The starting design was a 125-residue nanobody modelled against dolichol-phosphate mannosyltransferase from Nitrososphaerota, of which the sequence used may represent a single domain.

Target: MAMLDSKTNHKTQVSIIIPTYNESQNIVSILKSIGDNLPKNIFAQAIVVDDNSPDGTGKIVEEYLENFKRMADYTIEIIHRRNSSR

Starting nanobody: QVQLQESGGGLVQAGGSLRLSCAASGRDTDFLEMGWFRQAPGKEREFVATIRLRLGSTYYTDSVKGRFTISRDNAKNTVYLQMNSLKPDDTAVYYCAAAHRLTSNPNPLERYDYWGQGTQVTVSS

Predicted structure:
């Protein structure tokens, strides 16, 4: 593989999996804290995995994402655990 | 697996209207976001419109704002694109896209997990 040497722009990528259930009071502060405390040279992806929280945790994260101020080194994603026969 | 089926494309005169439909079927159709993209010959696929299915919020590319409306029919797992005041520049293959996730990723092509096969829209002058 031919690779253009761009070492000055390379960052380590980290995925942070955040399983959540009924964390409506905490989840936004956790996501903000991750973004506010990223070490230099890290690209971070926070992946919230919501277990169909009845307290609205999932919707709170979706609303947070709708207004999220973009950061070059931080993305946030939510998925909901999909209902199956269990 | 998920299948997206577009319909409603065709030939229309400039100034006319078309309504595109995208019906989702398969095992897991509880999407967080569905949207429309288009691709004219020799050009890259570009974002047109999206709807956040749980929040109901919609977003449009600037060139279609005020002319196109994305909407949904919860009873049928179907998303629509109402296209009014059509222009020759709207000629393209229109693709439906869907995702089980919502993301802050700024690249719209990377926000979707599933894609339809496309439906042709041709606007004559």
């Amino acid at each position: 593989m031919a690779m253009l040497d761009s070492k000055t722009n390379h960052k380590t990528q980290v995925s942070i999996i955040i399983p959540t259930y009924n964390e409506s009071q905490n989840i936004v502060s956790i996501l903000k804290s991750i973004g506010d405390n990223l070490p230099k040279n890290i690209f971070a992806q926070a992946i919230v995995v919501d277990d169909n929280s009845p307290d609205g945790t999932g919707k709170i994260v979706e609303e947070y994402l709708e207004n999220f101020k973009r950061m070059a080194d931080y993305t946030i994603e939510i998925i909901h655990r999909r209902n199956s026969s269990r | 697996q998920v299948q997206l089926q577009e319909s409603g494309g065709g030939l229309v005169q400039a100034g006319g209207s078309l309504r595109l439909s995208c019906a989702a079927s398969g095992r897991d159709t509880d999407f967080l976001e569905m949207g429309w993209f288009r691709q004219a010959p020799g050009k890259e696929r570009e974002f047109v419109a999206t709807i956040r299915l749980r929040l109901g919020s919609t977003y449009y590319t600037d060139s279609v704002k005020g002319r196109f409306t994305i909407s949904r029919d919860n009873a049928k797992n179907t998303v629509y694109l109402q296209m009014n005041s059509l222009k020759p520049d709207d000629t393209a293959v229109y693709y439906c896209a869907a995702a089980h996730r919502l993301t802050s990723n700024p690249n719209p092509l990377e926000r979707y997990d599933y894609w339809g096969q496309g439906t042709q829209v041709t606007v004559s002058s």

With residues numbered sequentially along each chain, the nanobody's CDR3 lay along a target strand, L102 and S104 forming backbone hydrogen bonds with the target's I78 and I76, and R101 forming a salt bridge with its E77. CDR2 met a target helix bearing E62, E63 and E66, while CDR1 reached the target's H80 and R82. All structures and outcomes described here were predicted by computer, and binding was never measured. Each candidate carried one or two nanobody mutations and was compared with the parent, the best design up to that point.

The first candidate combined L55M and S104R. L55 had rested on the target helix at K59, E62, E63 and E66, and S104 had lain against target F68 while hydrogen bonding to I76. The result was a large predicted loss. No reliable pose emerged; arginine may have been too bulky beside the strand, although the methionine could also have contributed.

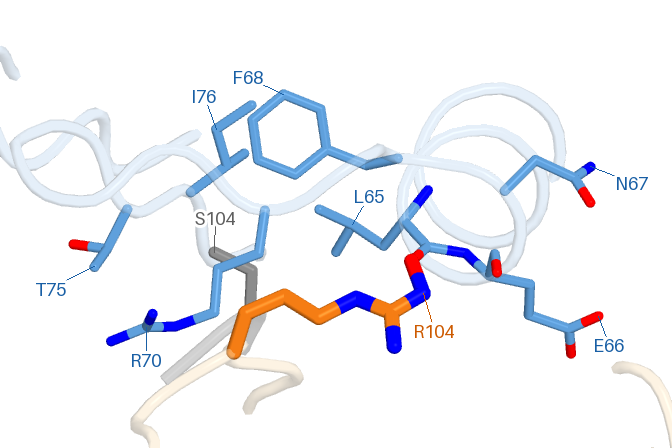
S104R near target F68, R70 and I76, with the old side chain in gray, the new one in orange and target residues in blue. Only one of the repeated predictions is pictured each time, with dashes for its possible hydrogen bonds; the text follows the consensus of the predictions, so the two can differ.

H100V replaced a CDR3 histidine that packed against the target's R82. Predicted affinity decreased. The valine made no lasting contact with the target, probably because it was too short to reach the arginine.

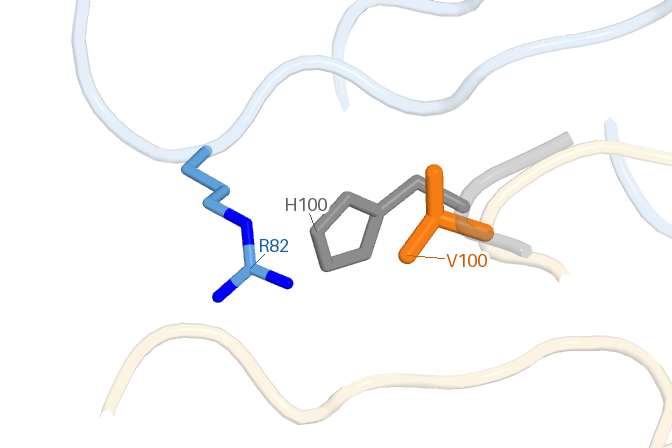
H100V beside target R82.

The same histidine was changed again in H100R, together with S57T at a CDR2 serine that hydrogen bonded to target E66. This candidate fell far behind in the prediction. T57 kept the hydrogen bond and also packed on E66, while R100 still touched target R82 but brought a positive charge close to it. Repulsion was a plausible cause, though the two mutations were not separated.

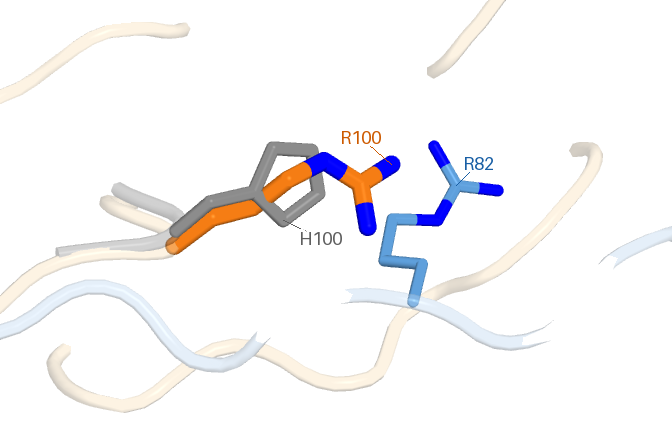
H100R beside target R82.

L102I altered the leucine that sat against target E62 and L65 and paired through its backbone with I78. Predicted affinity was essentially unchanged, and the parent was retained. Isoleucine preserved these contacts, and the nanobody's R54 gained a hydrogen bond to target H80. The site appeared to accept either hydrophobic isomer.

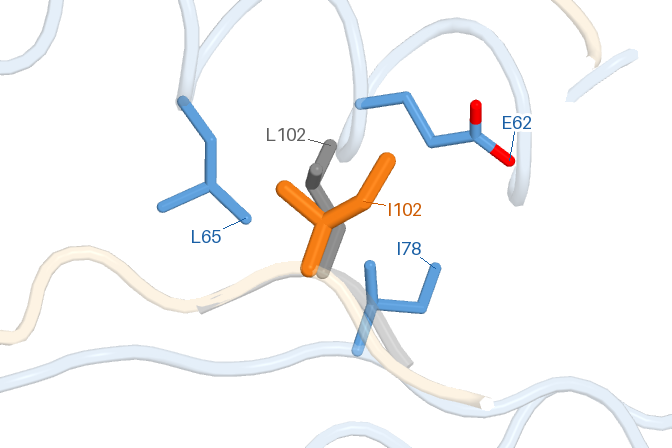
L102I with target E62, L65 and I78.

Next, S104A removed the hydroxyl from the serine contacting target F68 and I76, and E110S changed a CDR3 glutamate with no persistent target contact. The pair underperformed severely in silico. The complex could not be placed with confidence. Since alanine adds no bulk, the loss of the serine's hydrogen bond to the I76 backbone was a likelier explanation than crowding, but E110 might also have supported the loop.

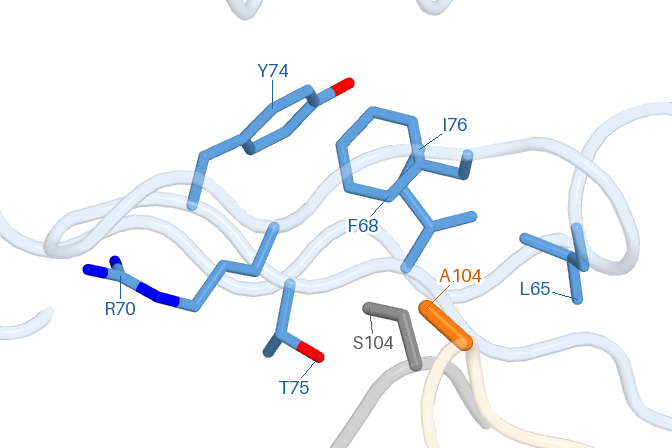
S104A among target F68, T75 and I76.

N105P substituted an asparagine that only grazed the target's T75. Predicted affinity was much lower, and no dependable pose was found. Proline lacks a backbone amide hydrogen and restricts backbone rotation, so it may have distorted CDR3 immediately beside the segment paired with the target strand.

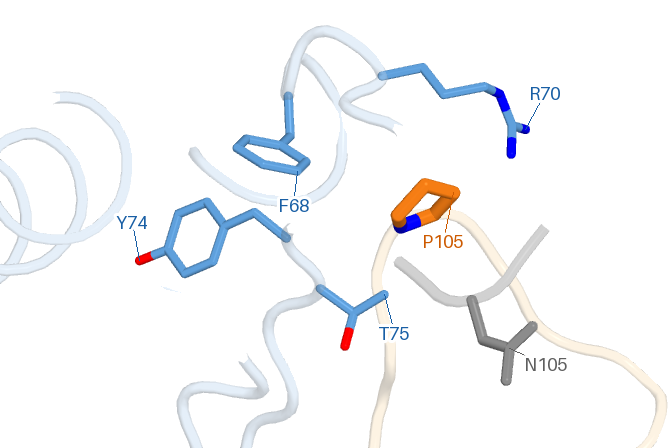
N105P near target R70, Y74 and T75.

L32R and T103Q were then introduced together, at a CDR1 leucine lying against target H80 and a CDR3 threonine lying against target E77. They produced a large predicted loss, with the binding arrangement left uncertain. Both lengthened a side chain already in contact with the target, and either might have crowded the interface.

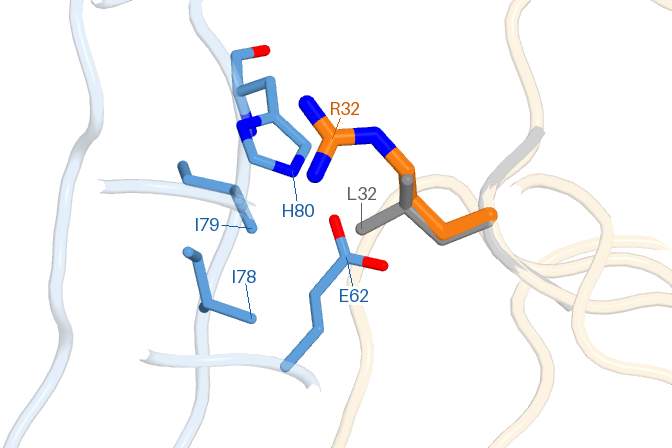
L32R near target I78, I79 and H80, with the variant superimposed on the parent's pose.

S57N changed only the serine that hydrogen bonded to the target's E66. The candidate came out behind in the prediction. Asparagine scarcely met the glutamate, suggesting that its longer amide side chain could not reproduce the geometry of a hydroxyl, which both serine and threonine had supplied.

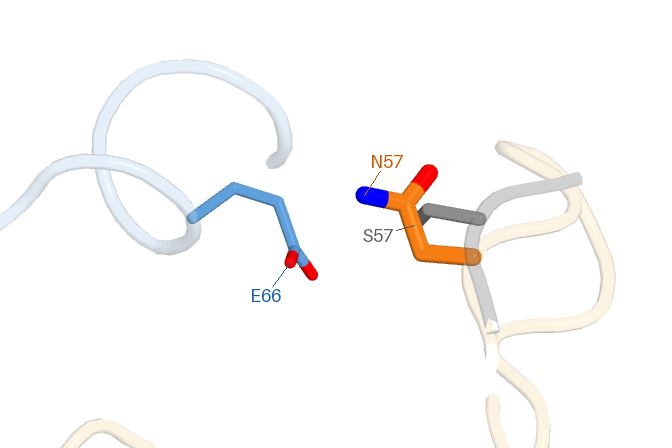
S57N beside target E66.

Two tyrosines were introduced by R101Y and S104Y. R101 had formed a salt bridge with target E77 and packed on I79, while S104 had contacted target F68 and I76. Predicted affinity decreased sharply, and the model offered no trustworthy pose. Removing a complementary charge and replacing a small, hydrogen-bonded residue with a ring were both credible causes.

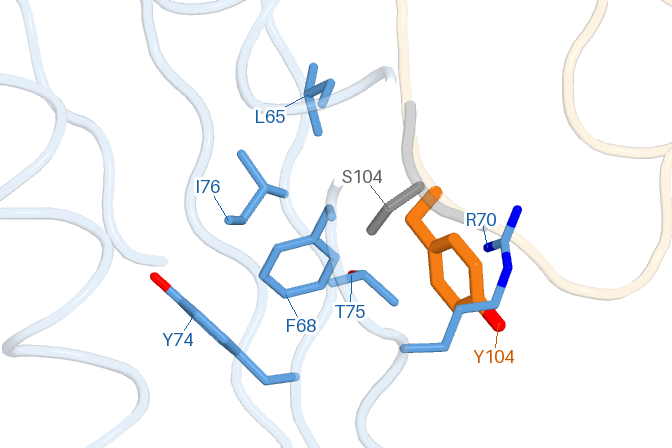
S104Y near target F68, R70 and I76, with the variant superimposed on the parent's pose.

N105D placed a negative charge at the asparagine that lightly brushed target T75. This gave a predicted gain, and the candidate became the parent. D105 packed on T75 and hydrogen bonded through its backbone to target R70. The nanobody's R52 now packed on target L65 and hydrogen bonded to its backbone, although it also approached the like-charged R70. Meanwhile R54 stopped packing on target H80, and L55 left target K59 and E62. The aspartate probably suited the positive surroundings of R70 and allowed the loops to settle slightly differently.

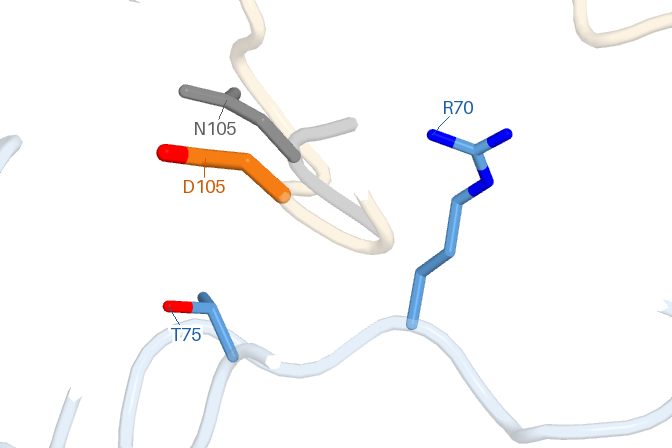
N105D with target R70 and T75.

On this background, Y59R replaced a CDR2 tyrosine now resting on target R70, and L102T replaced the leucine now packed against target E62, L65 and I78. The candidate underperformed by a wide margin in silico. R59 had no stable target contact, T102 retained only its backbone bond to I78, and the nanobody's R52 lost its hold on target L65. A polar threonine may have served the hydrophobic site poorly, and R59 may have been repelled by R70.

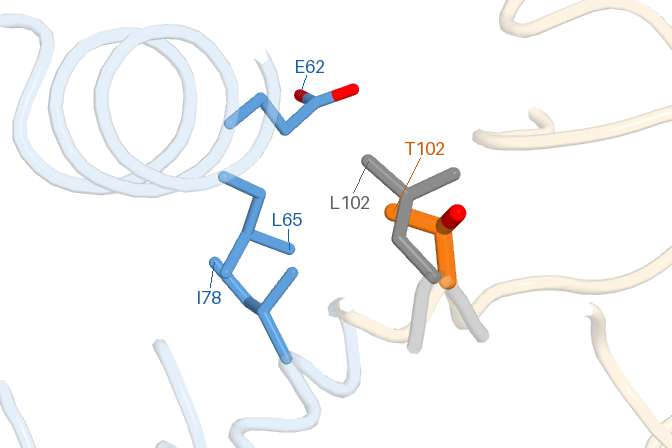
L102T with target E62, L65 and I78.

Y59R was next paired with S57D, so that both the tyrosine on target R70 and the serine bonded to target E66 were exchanged. A large predicted loss followed, without a well-defined pose. Each mutation put a charge near a target residue of the same sign, making repulsion a reasonable inference for either.

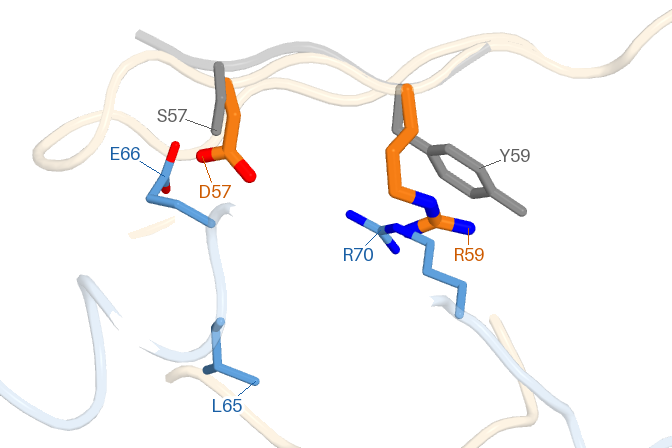
S57D and Y59R near target E66 and R70, with the variant superimposed on the parent's pose.

L102V shortened the leucine contacting target E62, L65 and I78, and the accompanying N107D changed a CDR3 asparagine with no regular target contact. Predicted affinity increased, and both mutations were carried forward in a new parent. V102 kept all three packing partners and the backbone bond, while D107 likewise made no steady contact. The contacts therefore did not explain the gain. Valine's preference for extended backbones or the added negative charge might have helped, but neither was tested alone.

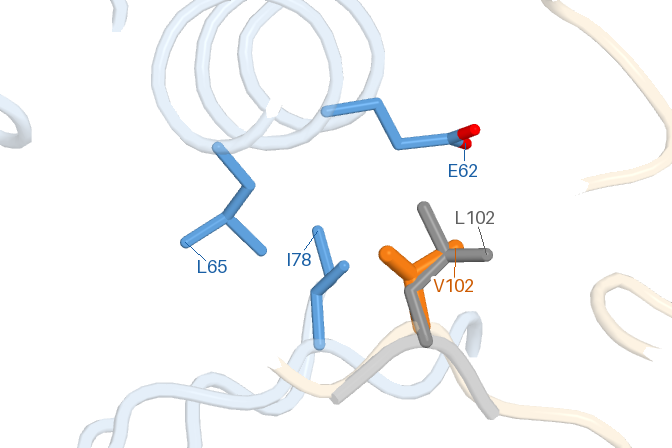
L102V with target E62, L65 and I78.

S104K and P106R put positive residues in place of the serine at target F68 and I76 and the proline lying on target M71 and A72. The candidate came out far behind in the prediction. The pose shifted: K104 hydrogen bonded to the backbone of target L65 and E66 instead of I76, and R106 formed a salt bridge with target E77. The nanobody also lost the salt bridge from D28 to target R82. The new polar contacts apparently could not compensate for the disrupted strand pairing.

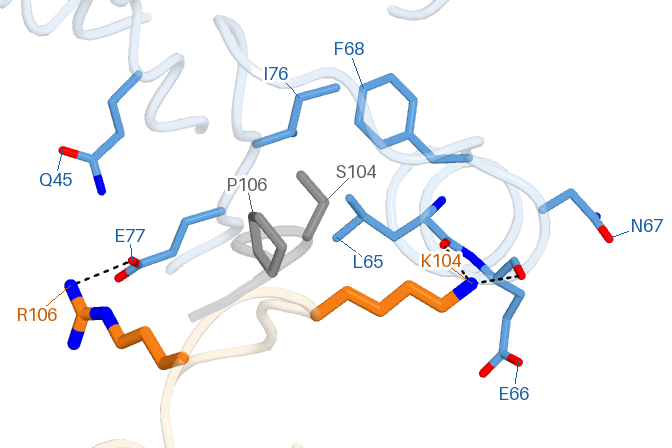
S104K and P106R with target L65, E66, I76 and E77.

P106S then changed that proline alone, at its contact with target M71 and A72. Predicted affinity fell steeply. Serine did not maintain contact with the target, and the nanobody's R52 again left target L65. The proline ring probably provided both a nonpolar surface and a constraint on the shape of CDR3.

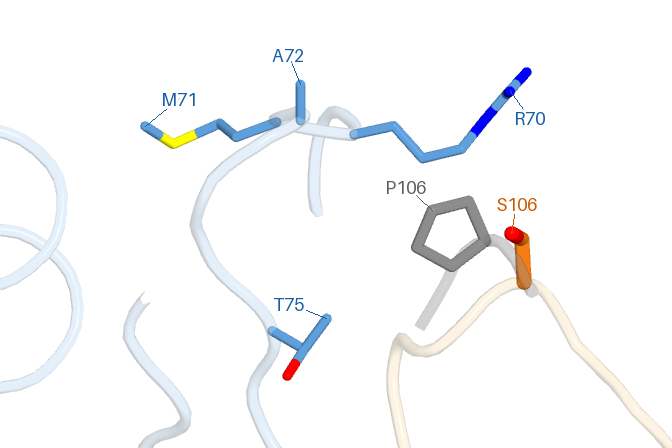
P106S near target R70, M71 and A72.

R101Q neutralised the arginine paired with target E77, while E110R reversed the charge of a glutamate that had no steady partner on the target. The predicted loss was large. Q101 touched E77 without a salt bridge, R110 found no partner, and the contacts between R52 and target L65 disappeared. The missing charge pair was a likely contributor, although an indirect effect of E110R could not be excluded.

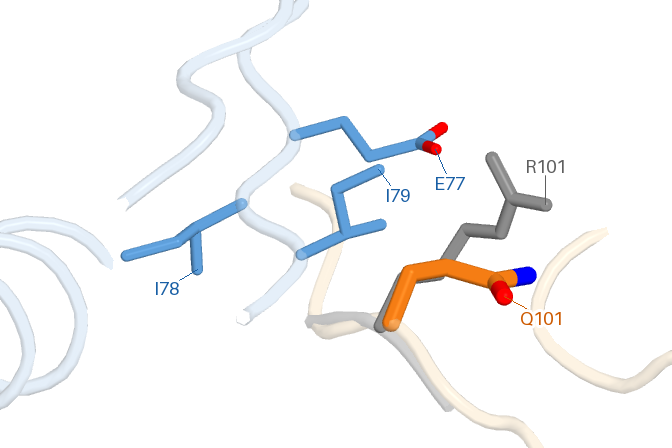
R101Q with target E77, I78 and I79.

V102I enlarged the valine set against target E62, L65 and I78, and E110L made the non-contacting glutamate hydrophobic. This combination strongly underperformed in silico. I102 kept the backbone bond but no longer packed on I78, L110 made no steady contact, and R52 detached from target L65. Isoleucine had been about as good as leucine earlier, which cast some suspicion on E110L, but the background had since changed.

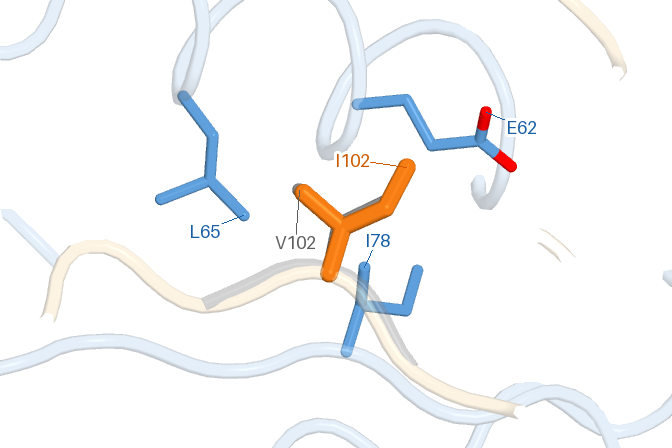
V102I with target E62, L65 and I78.

D107E added one methylene to an aspartate with no consistent target contact. Predicted affinity was far lower. E107 did not engage the target either. Elsewhere, D105 gained a salt bridge with target R70, but T103 lost its backbone hydrogen bond to that residue and V102 stopped packing on target I78. Because the charge was unchanged, side-chain length seemed to matter, perhaps through the conformation of CDR3.

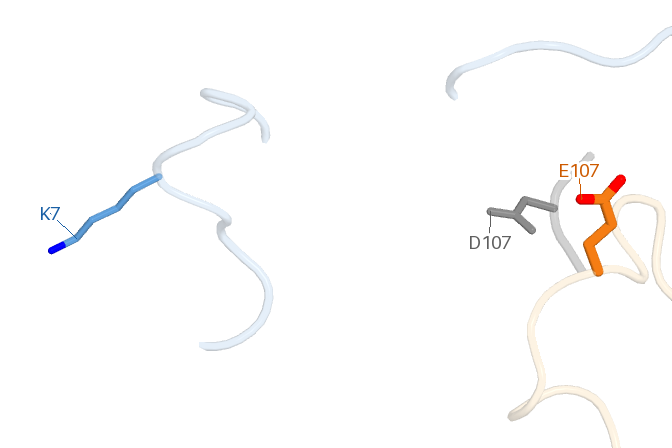
D107E with target K7.

R52S and L55F altered CDR2. R52 had held target L65 and formed a salt bridge with E66, while L55 had rested on target E63 and E66. Predicted affinity decreased greatly. The nanobody moved, with S52 hydrogen bonding to target E62 and F55 lying against target G58, K59 and E62. The bonds from R54 to target E62 and from S57 to target E66 were lost. Removing the arginine, adding the ring or both probably displaced CDR2 along the acidic helix.

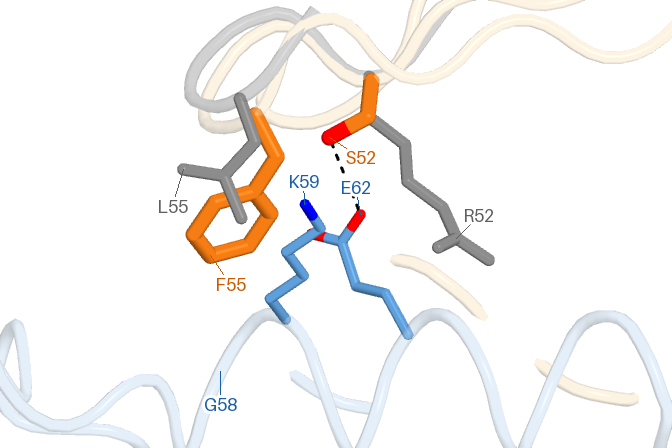
R52S and L55F with target G58, K59 and E62, with the parent superimposed on the new pose.

The best design overall carried L102V, N105D and N107D. It came out far ahead of the starting nanobody in the prediction, and its interface was modelled with confidence.

Final nanobody: QVQLQESGGGLVQAGGSLRLSCAASGRDTDFLEMGWFRQAPGKEREFVATIRLRLGSTYYTDSVKGRFTISRDNAKNTVYLQMNSLKPDDTAVYYCAAAHRVTSDPDPLERYDYWGQGTQVTVSS

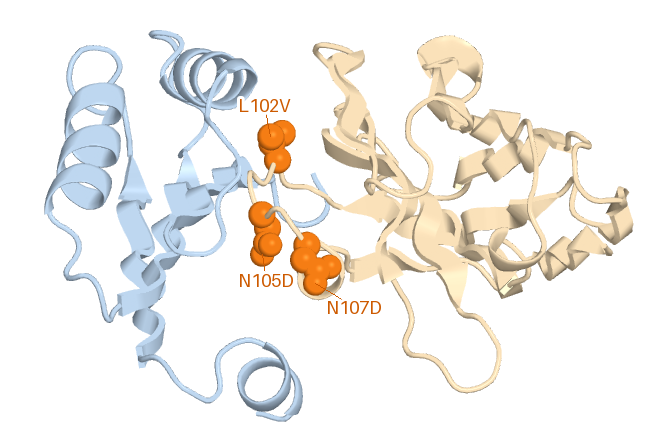
The final complex, with the target in pale blue, the nanobody in pale orange and the side chains that differ from the start as orange spheres.

Taken together, the predictions favored a binder whose CDR3 paired with the target strand at I76 and I78. This called for an aliphatic residue at nanobody position 102 against target L65 and I78, and for serine at 104, small and able to hydrogen bond to the I76 backbone. Every replacement of that serine fared poorly, though always alongside a second mutation. Aspartate at 105 and proline at 106 suited the target loop from R70 to A72, and aspartate was preferred to glutamate at 107 despite making no steady contact.

Around this core, the predictions favored complementary charges. The nanobody's R52 and R54 met the target's E66 and E62, R101 and R111 met its E77, and D28 and D30 met its R82. A hydroxyl at position 57 suited target E66, histidine at 100 suited target R82, and L32, L55 and Y59 supplied packing against the target's H80, helix and R70, respectively. The predictions argued against proline at 105 and, less conclusively because the mutations came in pairs, against bulk at 104, a polar residue at 102, new like charges facing target E66, R70 or R82, and replacement of the nanobody's E110.